# Side-chain variants of a minibinder against shikimate kinase

The target is shikimate kinase from Acidobacteriota.

Target sequence: MNDEQRVIEGDAPRGPVRRIVLTGFMGSGKSTVGPLVARKLGWRFVDVDDVIEAEAGMAIGAIFAERGEASFREHERATIARLAAEDGLVLSLGGGAIENPTTRELLREGAGTLLVHLEVSLATTLERCRGSEGTRPVLADAANLAARYERRLPLYRTAHVSIAVDALSPRKVAEAVVRAAGL

Starting binder sequence: MTPEERERAHYRAYRRYKRRKARLARLTPGSPGYAALMQAVKDDLRRLRKHYFAYEADRLAARRRERGQR

Predicted structure:
């Protein structure tokens, strides 16, 4: 099966691509694919969650517990807006960033920005999260994850490009991203 | 320190933080070594914050020079 059958294209980006923004649900591989894309292009890779943690001096879990979700989401919005103004950048978003409509508009309409959705299936997300957390989810936790997935999927799909990643290696996904950027 | 040295210090701190944070995520709370590793990860993040801001200051200065030259 070739890569063309796994790519779902939306609207074209505005102008030649100068930065790539990766979005997608947890387990989509953004943190593995992003650095690969950046290396292929000679561009910088930045993970928004890592920037937020560095600026706060706190892990995101601690930010939620001590400062609240609203504080984290405003920091997230501001960080994305600042970084999305840079050229030569591959930017990885946290899974919930797409829920902010200002962020969606900025990334879809920004000149030189290619917004790429790495689309992972819910089944694959559940399998990957089970192995990486060291605990198995209870039914309520799985249902909450499924509800979040269903809420976010249409938002992710507003991206310029969606790439189905379940059957692709991270290297193959990175190749598809670079091809979609026309670079 | 030069801007290049600050950049390298930033990425070293970042890689160390990420590596030890990932290791911590694989441990069960309360297991041997968990508390010590958790403290090391907090210290790594504190050092990363310092290097991040130094590195970001260099980047902002470079962007201002580019804009001022246009």

Every structure and outcome described here is a prediction, and none comes from a measurement.

## The binder's helices and the edges of the site

When Ala40→Leu is introduced into the starting binder, our first parent sequence, predicted binding is greatly weakened. Ala40 sits in the binder's second helix and has no lasting contact with the target, yet the leucine variant cannot be placed reliably on the kinase. The contacts do not explain this, though a larger side chain might disturb the binder's own packing. Ala40 stays.

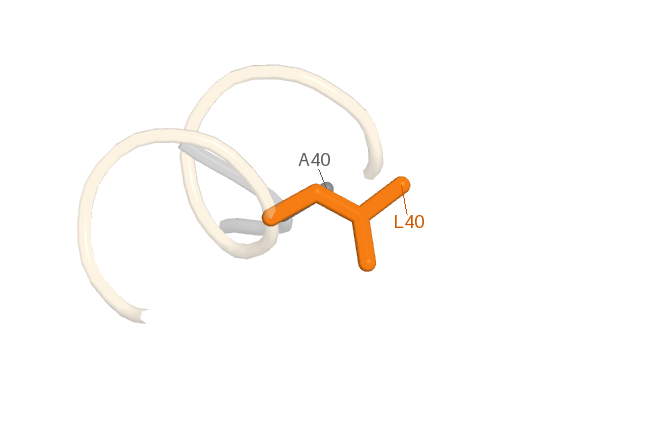
Ala40→Leu is overlaid on the parent's pose, with the old side chain gray and the new one orange; target residues, blue in these close-ups, are here too distant to be drawn. In every panel, a dashed line is a polar contact in that particular model; only those that persist from model to model count as bonds in the text.

Introduced into this binder, Arg63→His is a major setback for predicted binding. Arg63, late in the second helix, only grazes the target's Glu86, but with histidine no convincing complex forms. A long, positive side chain may matter near this acidic loop even without close contact, and histidine is shorter and mostly neutral. The arginine is kept.

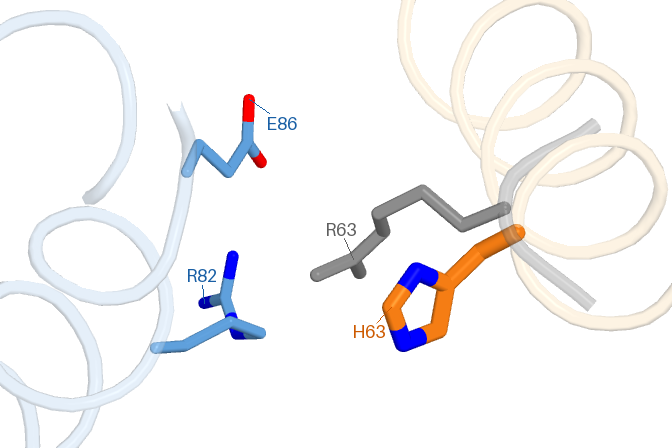
Arg63→His is overlaid on the parent's pose beside the target's Arg82 and Glu86.

It seems from the prediction that the Tyr11→His/Leu48→Met variant binds more strongly than the parent sequence. In the first helix, Tyr11 brushes the target's Arg44, whereas His11 has no persistent partner. In the second, methionine rests on the target's Ala54 just as leucine does. Farther along, the binder's Arg63 gains a salt bridge to the target's Glu86, which may contribute, although neither mutation can be credited alone. Both pass into the new parent sequence.

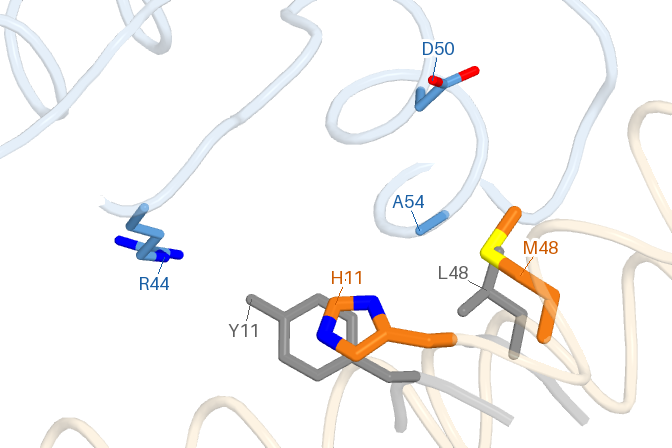
Tyr11→His/Leu48→Met is shown with the target's Arg44, Asp50 and Ala54.

## The target's acidic helix and its Arg44 and Glu86 patch

Binding-wise, the Arg49→Trp/Arg59→Tyr variant is predicted to be severely impaired. Both arginines belong to the binder's second helix. Arg49 lies against the target's Ala54 and Gly57 and hydrogen-bonds to the backbone of Ala54 and Glu55, where a helix ends. Arg59 forms a salt bridge with the target's Glu86 and leans on its Arg44 despite their like charges. The aromatic pair yields no dependable binding mode, plausibly because neither ring supplies arginine's charge and flexible reach, and is dropped.

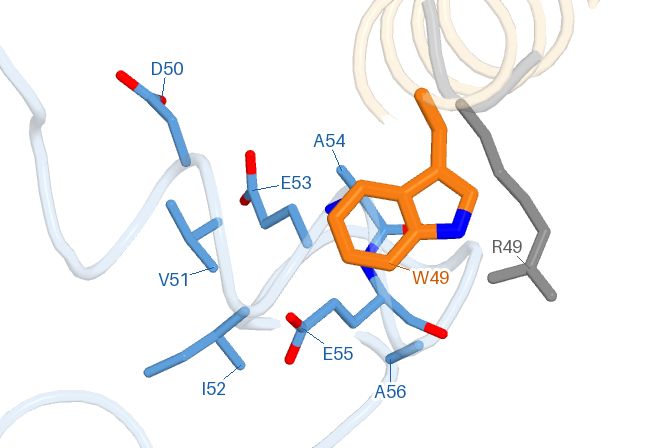
Arg49→Trp is overlaid on the parent's pose along the target's Asp50 to Ala56.

When Tyr17→Glu/Arg59→Ala is introduced into the parent sequence, modelled binding falls sharply. Tyr17, in the first helix, normally lies against the target's Glu53 and hydrogen-bonds to it. Glutamate would set one negative charge against another, while alanine at 59 cannot bridge to the target's Glu86. Either could explain why the binder finds no settled position, and neither is retained.

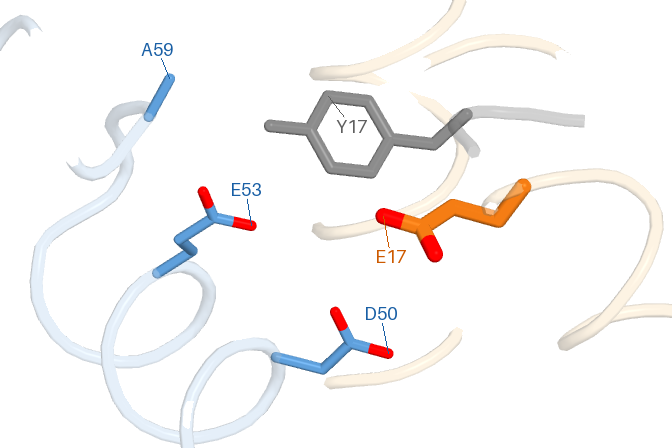
Tyr17→Glu is shown with the target's Asp50, Glu53 and Ala59.

Introduced on its own, Tyr17→Arg is a large setback for predicted binding. Arginine looks like a natural partner for the target's Glu53, but it gives no trustworthy complex. Since variants with either charge here fare badly, I suspect the site suits the tyrosine's combination of a flat ring and a hydroxyl. Tyr17 remains.

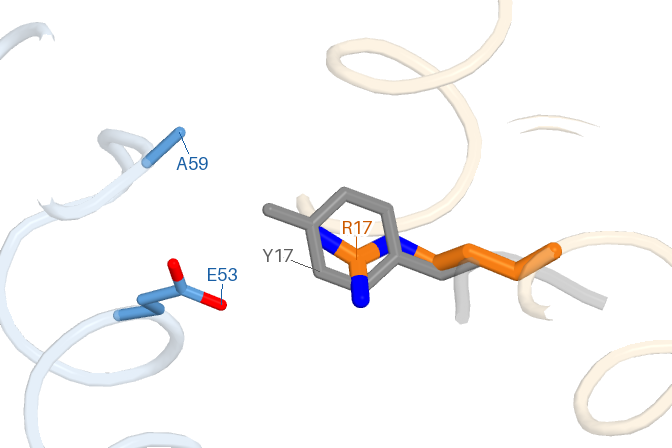
Tyr17→Arg is overlaid on the parent's pose near the target's Glu53 and Ala59.

The Arg49→Tyr/Arg59→Gln variant seems, as modelled, to bind far less strongly than the parent sequence. The binder adopts a different pose, with Tyr49 against the target's Val46, Asp50 and Val51, away from the helix end that Arg49 holds. Gln59 keeps no regular contact, so its link to the target's Glu86 is gone. The arginines may together help set the binder's position, and both stay.

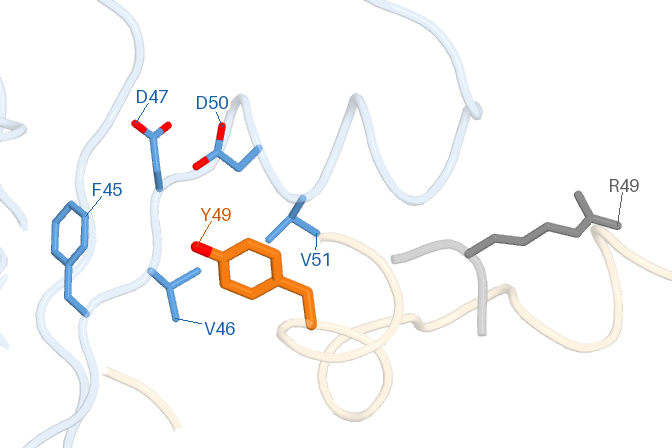
Arg49→Tyr is shown with the parent binder overlaid on the variant's pose, near the target's Val46, Asp50 and Val51.

## The target's Gly57 loop and the binder's second helix

In terms of binding, the Arg46→Pro variant is predicted to be improved. Arg46 has no consistent contact, while proline lightly touches the target's Gly57. Nearby, the binder's Leu45 gains packing on the target's Ala59 and its Met48 on the target's Glu53, although Arg49 gives up its hydrogen bond to the target's Ala54 backbone. Proline usually strains a helix, but here a local adjustment may seat its neighbours better against the loop. This variant becomes the parent sequence.

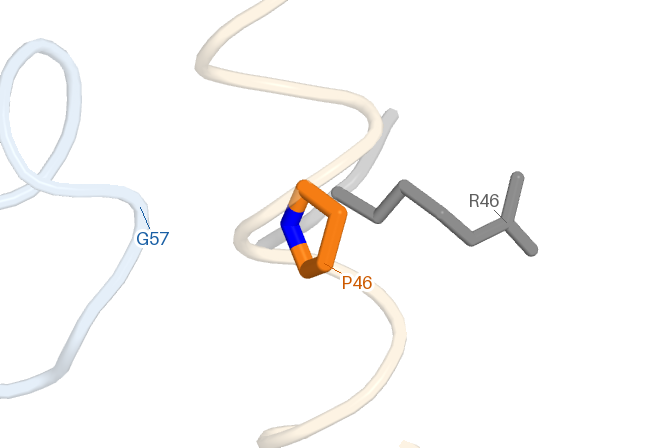
Arg46→Pro is shown beside the target's Gly57.

When Arg49→Val/Arg59→Ser is introduced, binding is expected to be much weaker, and the variant has no well-defined place on the target. Valine's side chain cannot hydrogen-bond to the target's Glu55 backbone, and serine cannot make a salt bridge with its Glu86. Small replacements thus serve no better than aromatic ones, suggesting that the trouble is lost arginine chemistry at one or both sites. The parent sequence stands.

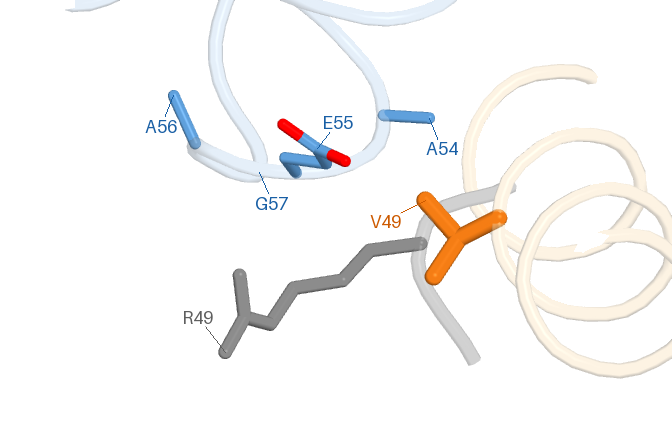
Arg49→Val is shown with the target's Ala54, Glu55, Ala56 and Gly57.

Introduced into this binder, Leu45→Val is a heavy blow to predicted binding. Leucine spans the target's Gly57, Met58 and Ala59, whereas valine falls short of Ala59. The binder's Arg49 also comes off the target's Gly57, while regaining its hydrogen bond to the Ala54 backbone. Leucine's extra reach probably matters for covering this loop, and a beta-branched residue is also less comfortable in a helix. Leu45 is kept.

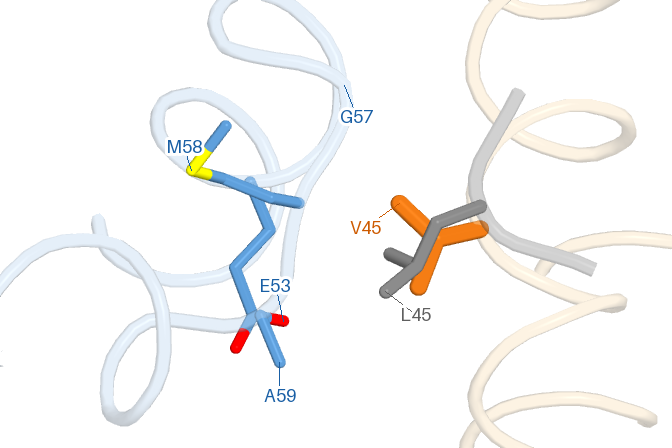
Leu45→Val is shown with the target's Glu53, Gly57, Met58 and Ala59.

It appears that the Tyr52→His/Phe53→Pro variant has far lower predicted affinity than the parent sequence. The binder's Tyr52 normally covers the target's Val51, Ala54 and Glu55 and hydrogen-bonds to that glutamate, against which Phe53 also rests. No credible complex survives the mutations. Histidine may be too short to do the tyrosine's job, or proline may distort this part of the helix, and the pair is set aside.

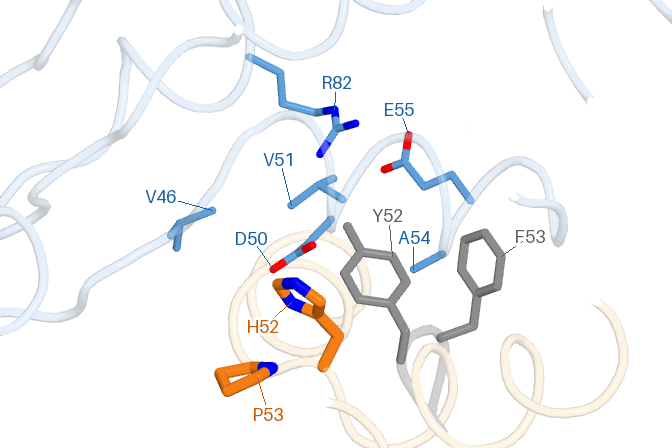
Tyr52→His/Phe53→Pro is shown with target residues including Val51, Ala54, Glu55 and Arg82.

Binding-wise, the Arg26→Gly/Arg59→Gln variant is computed to be badly impaired, with no reliable docked arrangement. Arg26, in the first helix, makes no sustained contact with the target, so the obvious loss is the salt bridge from Arg59 to the target's Glu86. Glycine can loosen a helix, however, so position 59 may not be solely responsible. Neither mutation goes forward.

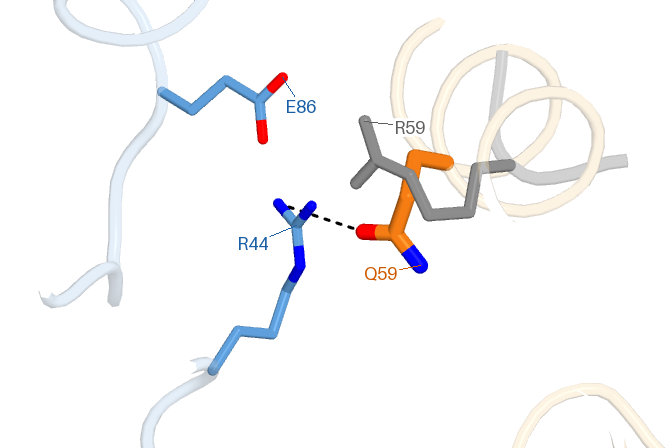
Arg59→Gln is shown with the target's Arg44 and Glu86.

When Arg59→Lys/Arg63→Asn is introduced into the parent sequence, predicted binding drops steeply. Both arginines form salt bridges with the target's Glu86, and without them the binder's placement becomes uncertain. Lysine preserves the charge at 59, but that is not enough alongside a short, neutral residue at 63. The patch may need both charges, or the broad hydrogen-bonding head of arginine. The parent sequence is unchanged.

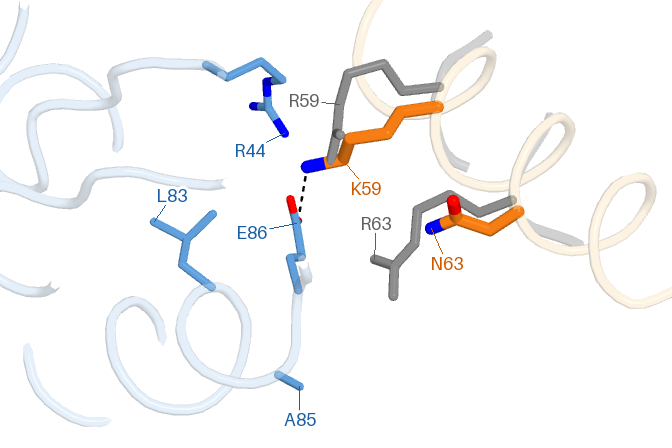
Arg59→Lys/Arg63→Asn is shown with the target's Arg44, Leu83, Ala85 and Glu86.

## The target's helix face from Asp50 to Glu55

Introduced into this binder, Met48→Leu/Phe53→Ala is a neutral change for predicted binding. Leu48 keeps the contact with the target's Ala54 but not its Glu53, and Ala53 no longer reaches the target's Glu55. That glutamate also loses its hydrogen bond from the binder's Tyr52, while gaining packing from Arg49. The phenylalanine ring therefore looks dispensable, at least in this combination. With no clear gain, the parent sequence keeps Met48 and Phe53.

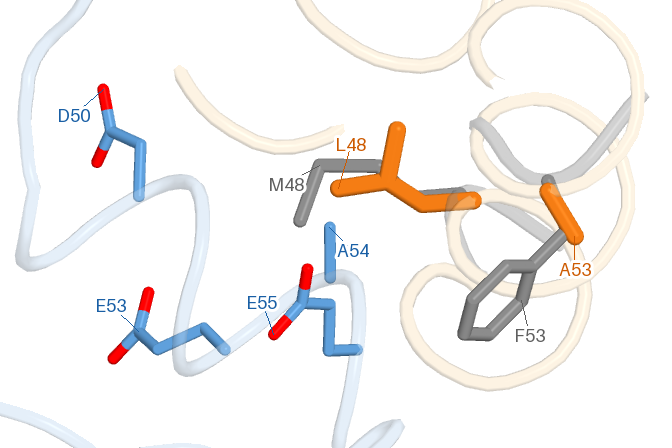
Met48→Leu/Phe53→Ala is shown with the target's Asp50, Glu53, Ala54 and Glu55.

The Lys18→Tyr/Arg59→Trp variant seems, by prediction, to bind much less strongly than the parent sequence. Lys18, in the first helix, lies against the target's Asp50 and forms a salt bridge with it, much as Arg59 pairs with the target's Glu86. Bulky neutral rings can make neither ion pair, which may be why no clear binding mode emerges. Their separate costs are unknown, and both are discarded.

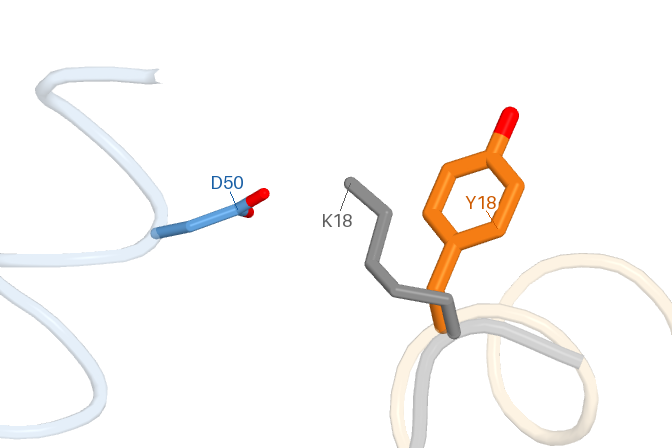
Lys18→Tyr is overlaid on the parent's pose beside the target's Asp50.

As for binding, the Tyr14→Arg variant is predicted to be essentially unchanged. This first-helix residue still rests on the target's Asp50, trading a hydrogen bond for a salt bridge. The binder's Lys18 gains a salt bridge to the target's Asp47, while its Leu45 slips off the target's Ala59. Gains and losses may simply cancel. Arginine is thus tolerated here, unlike at binder position 17, but Tyr14 stays.

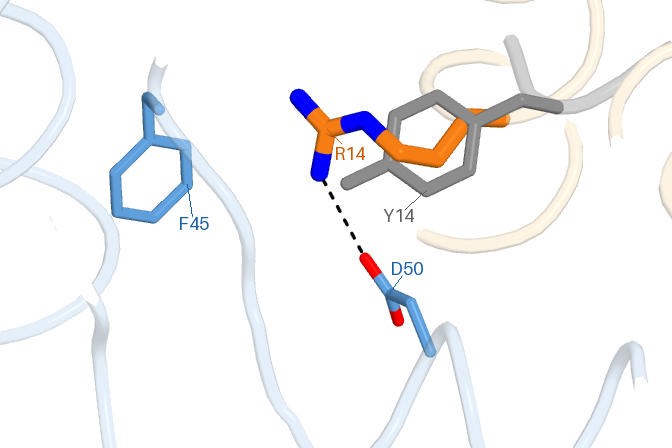
Tyr14→Arg is shown with the target's Phe45 and Asp50.

When Ala25→His/Tyr52→Val is introduced, modelled binding is greatly weakened and the complex is no longer well defined. Ala25, in the first helix, just skims the target's Thr135, so histidine might crowd that spot. Valine at 52 lacks the ring that spreads over the target's Val51, Ala54 and Glu55. The result fits an important role for Tyr52 without isolating it, and neither mutation is adopted.

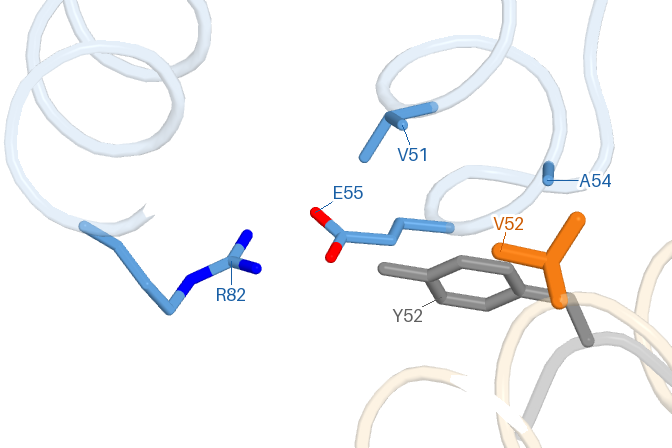
Tyr52→Val is overlaid on the parent's pose with the target's Val51, Ala54, Glu55 and Arg82.

Introduced into the parent sequence, Met38→Ala/Met48→Leu is an improvement for predicted binding. Position 38, in the second helix, has no stable target contact with either side chain. Leu48 holds the target's Ala54 and lets go of its Glu53, while the binder's Arg49 gains packing on the target's Glu55. Met48→Leu brings no gain when paired with Phe53→Ala, which hints at a role for Ala38, but that comparison is not clean and the contacts offer little explanation. Both mutations are carried forward.

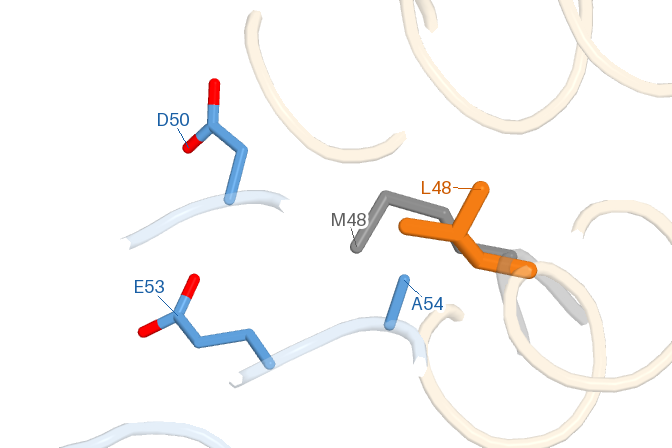
Met48→Leu is shown with the target's Asp50, Glu53 and Ala54.

## The interface as a whole

This last variant is the best of the series and is predicted to bind far better than the starting binder. Since position 48 has returned to leucine, it differs from the start only by Tyr11→His/Met38→Ala/Arg46→Pro. None of these residues makes a substantial target contact, so they probably act indirectly, through how the binder presents its other side chains.

Final binder sequence: MTPEERERAHHRAYRRYKRRKARLARLTPGSPGYAALAQAVKDDLPRLRKHYFAYEADRLAARRRERGQR

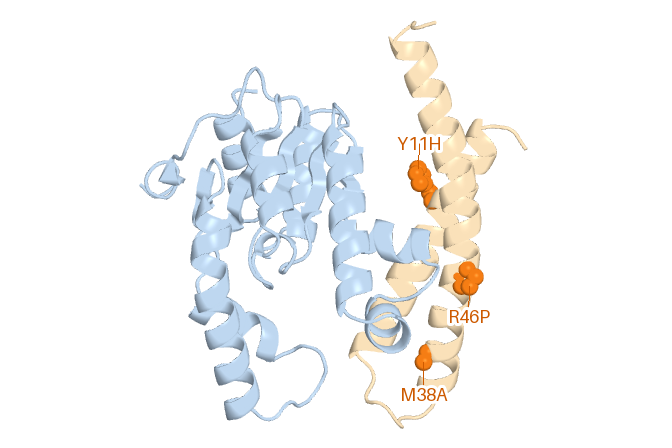
The whole final complex is shown with the target pale blue, the binder pale orange and the side chains that differ from the start as orange spheres.

The predictions favor a binder that meets the target's acidic helix with tyrosines and positive side chains. From the binder's first helix, Tyr14 and Lys18 engage the target's Asp50, while Tyr17 and Lys21 engage its Glu53. Position 14 accepts tyrosine or arginine, but position 17 prefers tyrosine, so complementary charge alone is a poor guide.

On the binder's second helix, they favor leucine at 45, long enough to cover the target's loop from Gly57 to Ala59, and leucine or methionine at 48 over the target's Ala54. Arg49 holds the backbone at the end of the target's helix, and Tyr52 lies across that helix, while Phe53 appears less important. Farther along, the binder's Glu56 pairs with the target's Arg44, and its Arg59 and Arg63 converge on the target's Glu86.

The evidence is most direct for the binder's Tyr17, Leu45 and Arg63, each mutated alone. Lys18, Arg49, Tyr52 and Arg59 are changed only in combinations, and the case for Lys21 and Glu56 rests on modelled contacts alone. The predictions argue against shortening Leu45, replacing the ring of Tyr52, trading the interface arginines for aromatic or small neutral residues, or putting leucine at position 40. They favor keeping the contacting side chains and varying their surroundings with care, since even a residue that never touches the target can shift the expected binding a long way.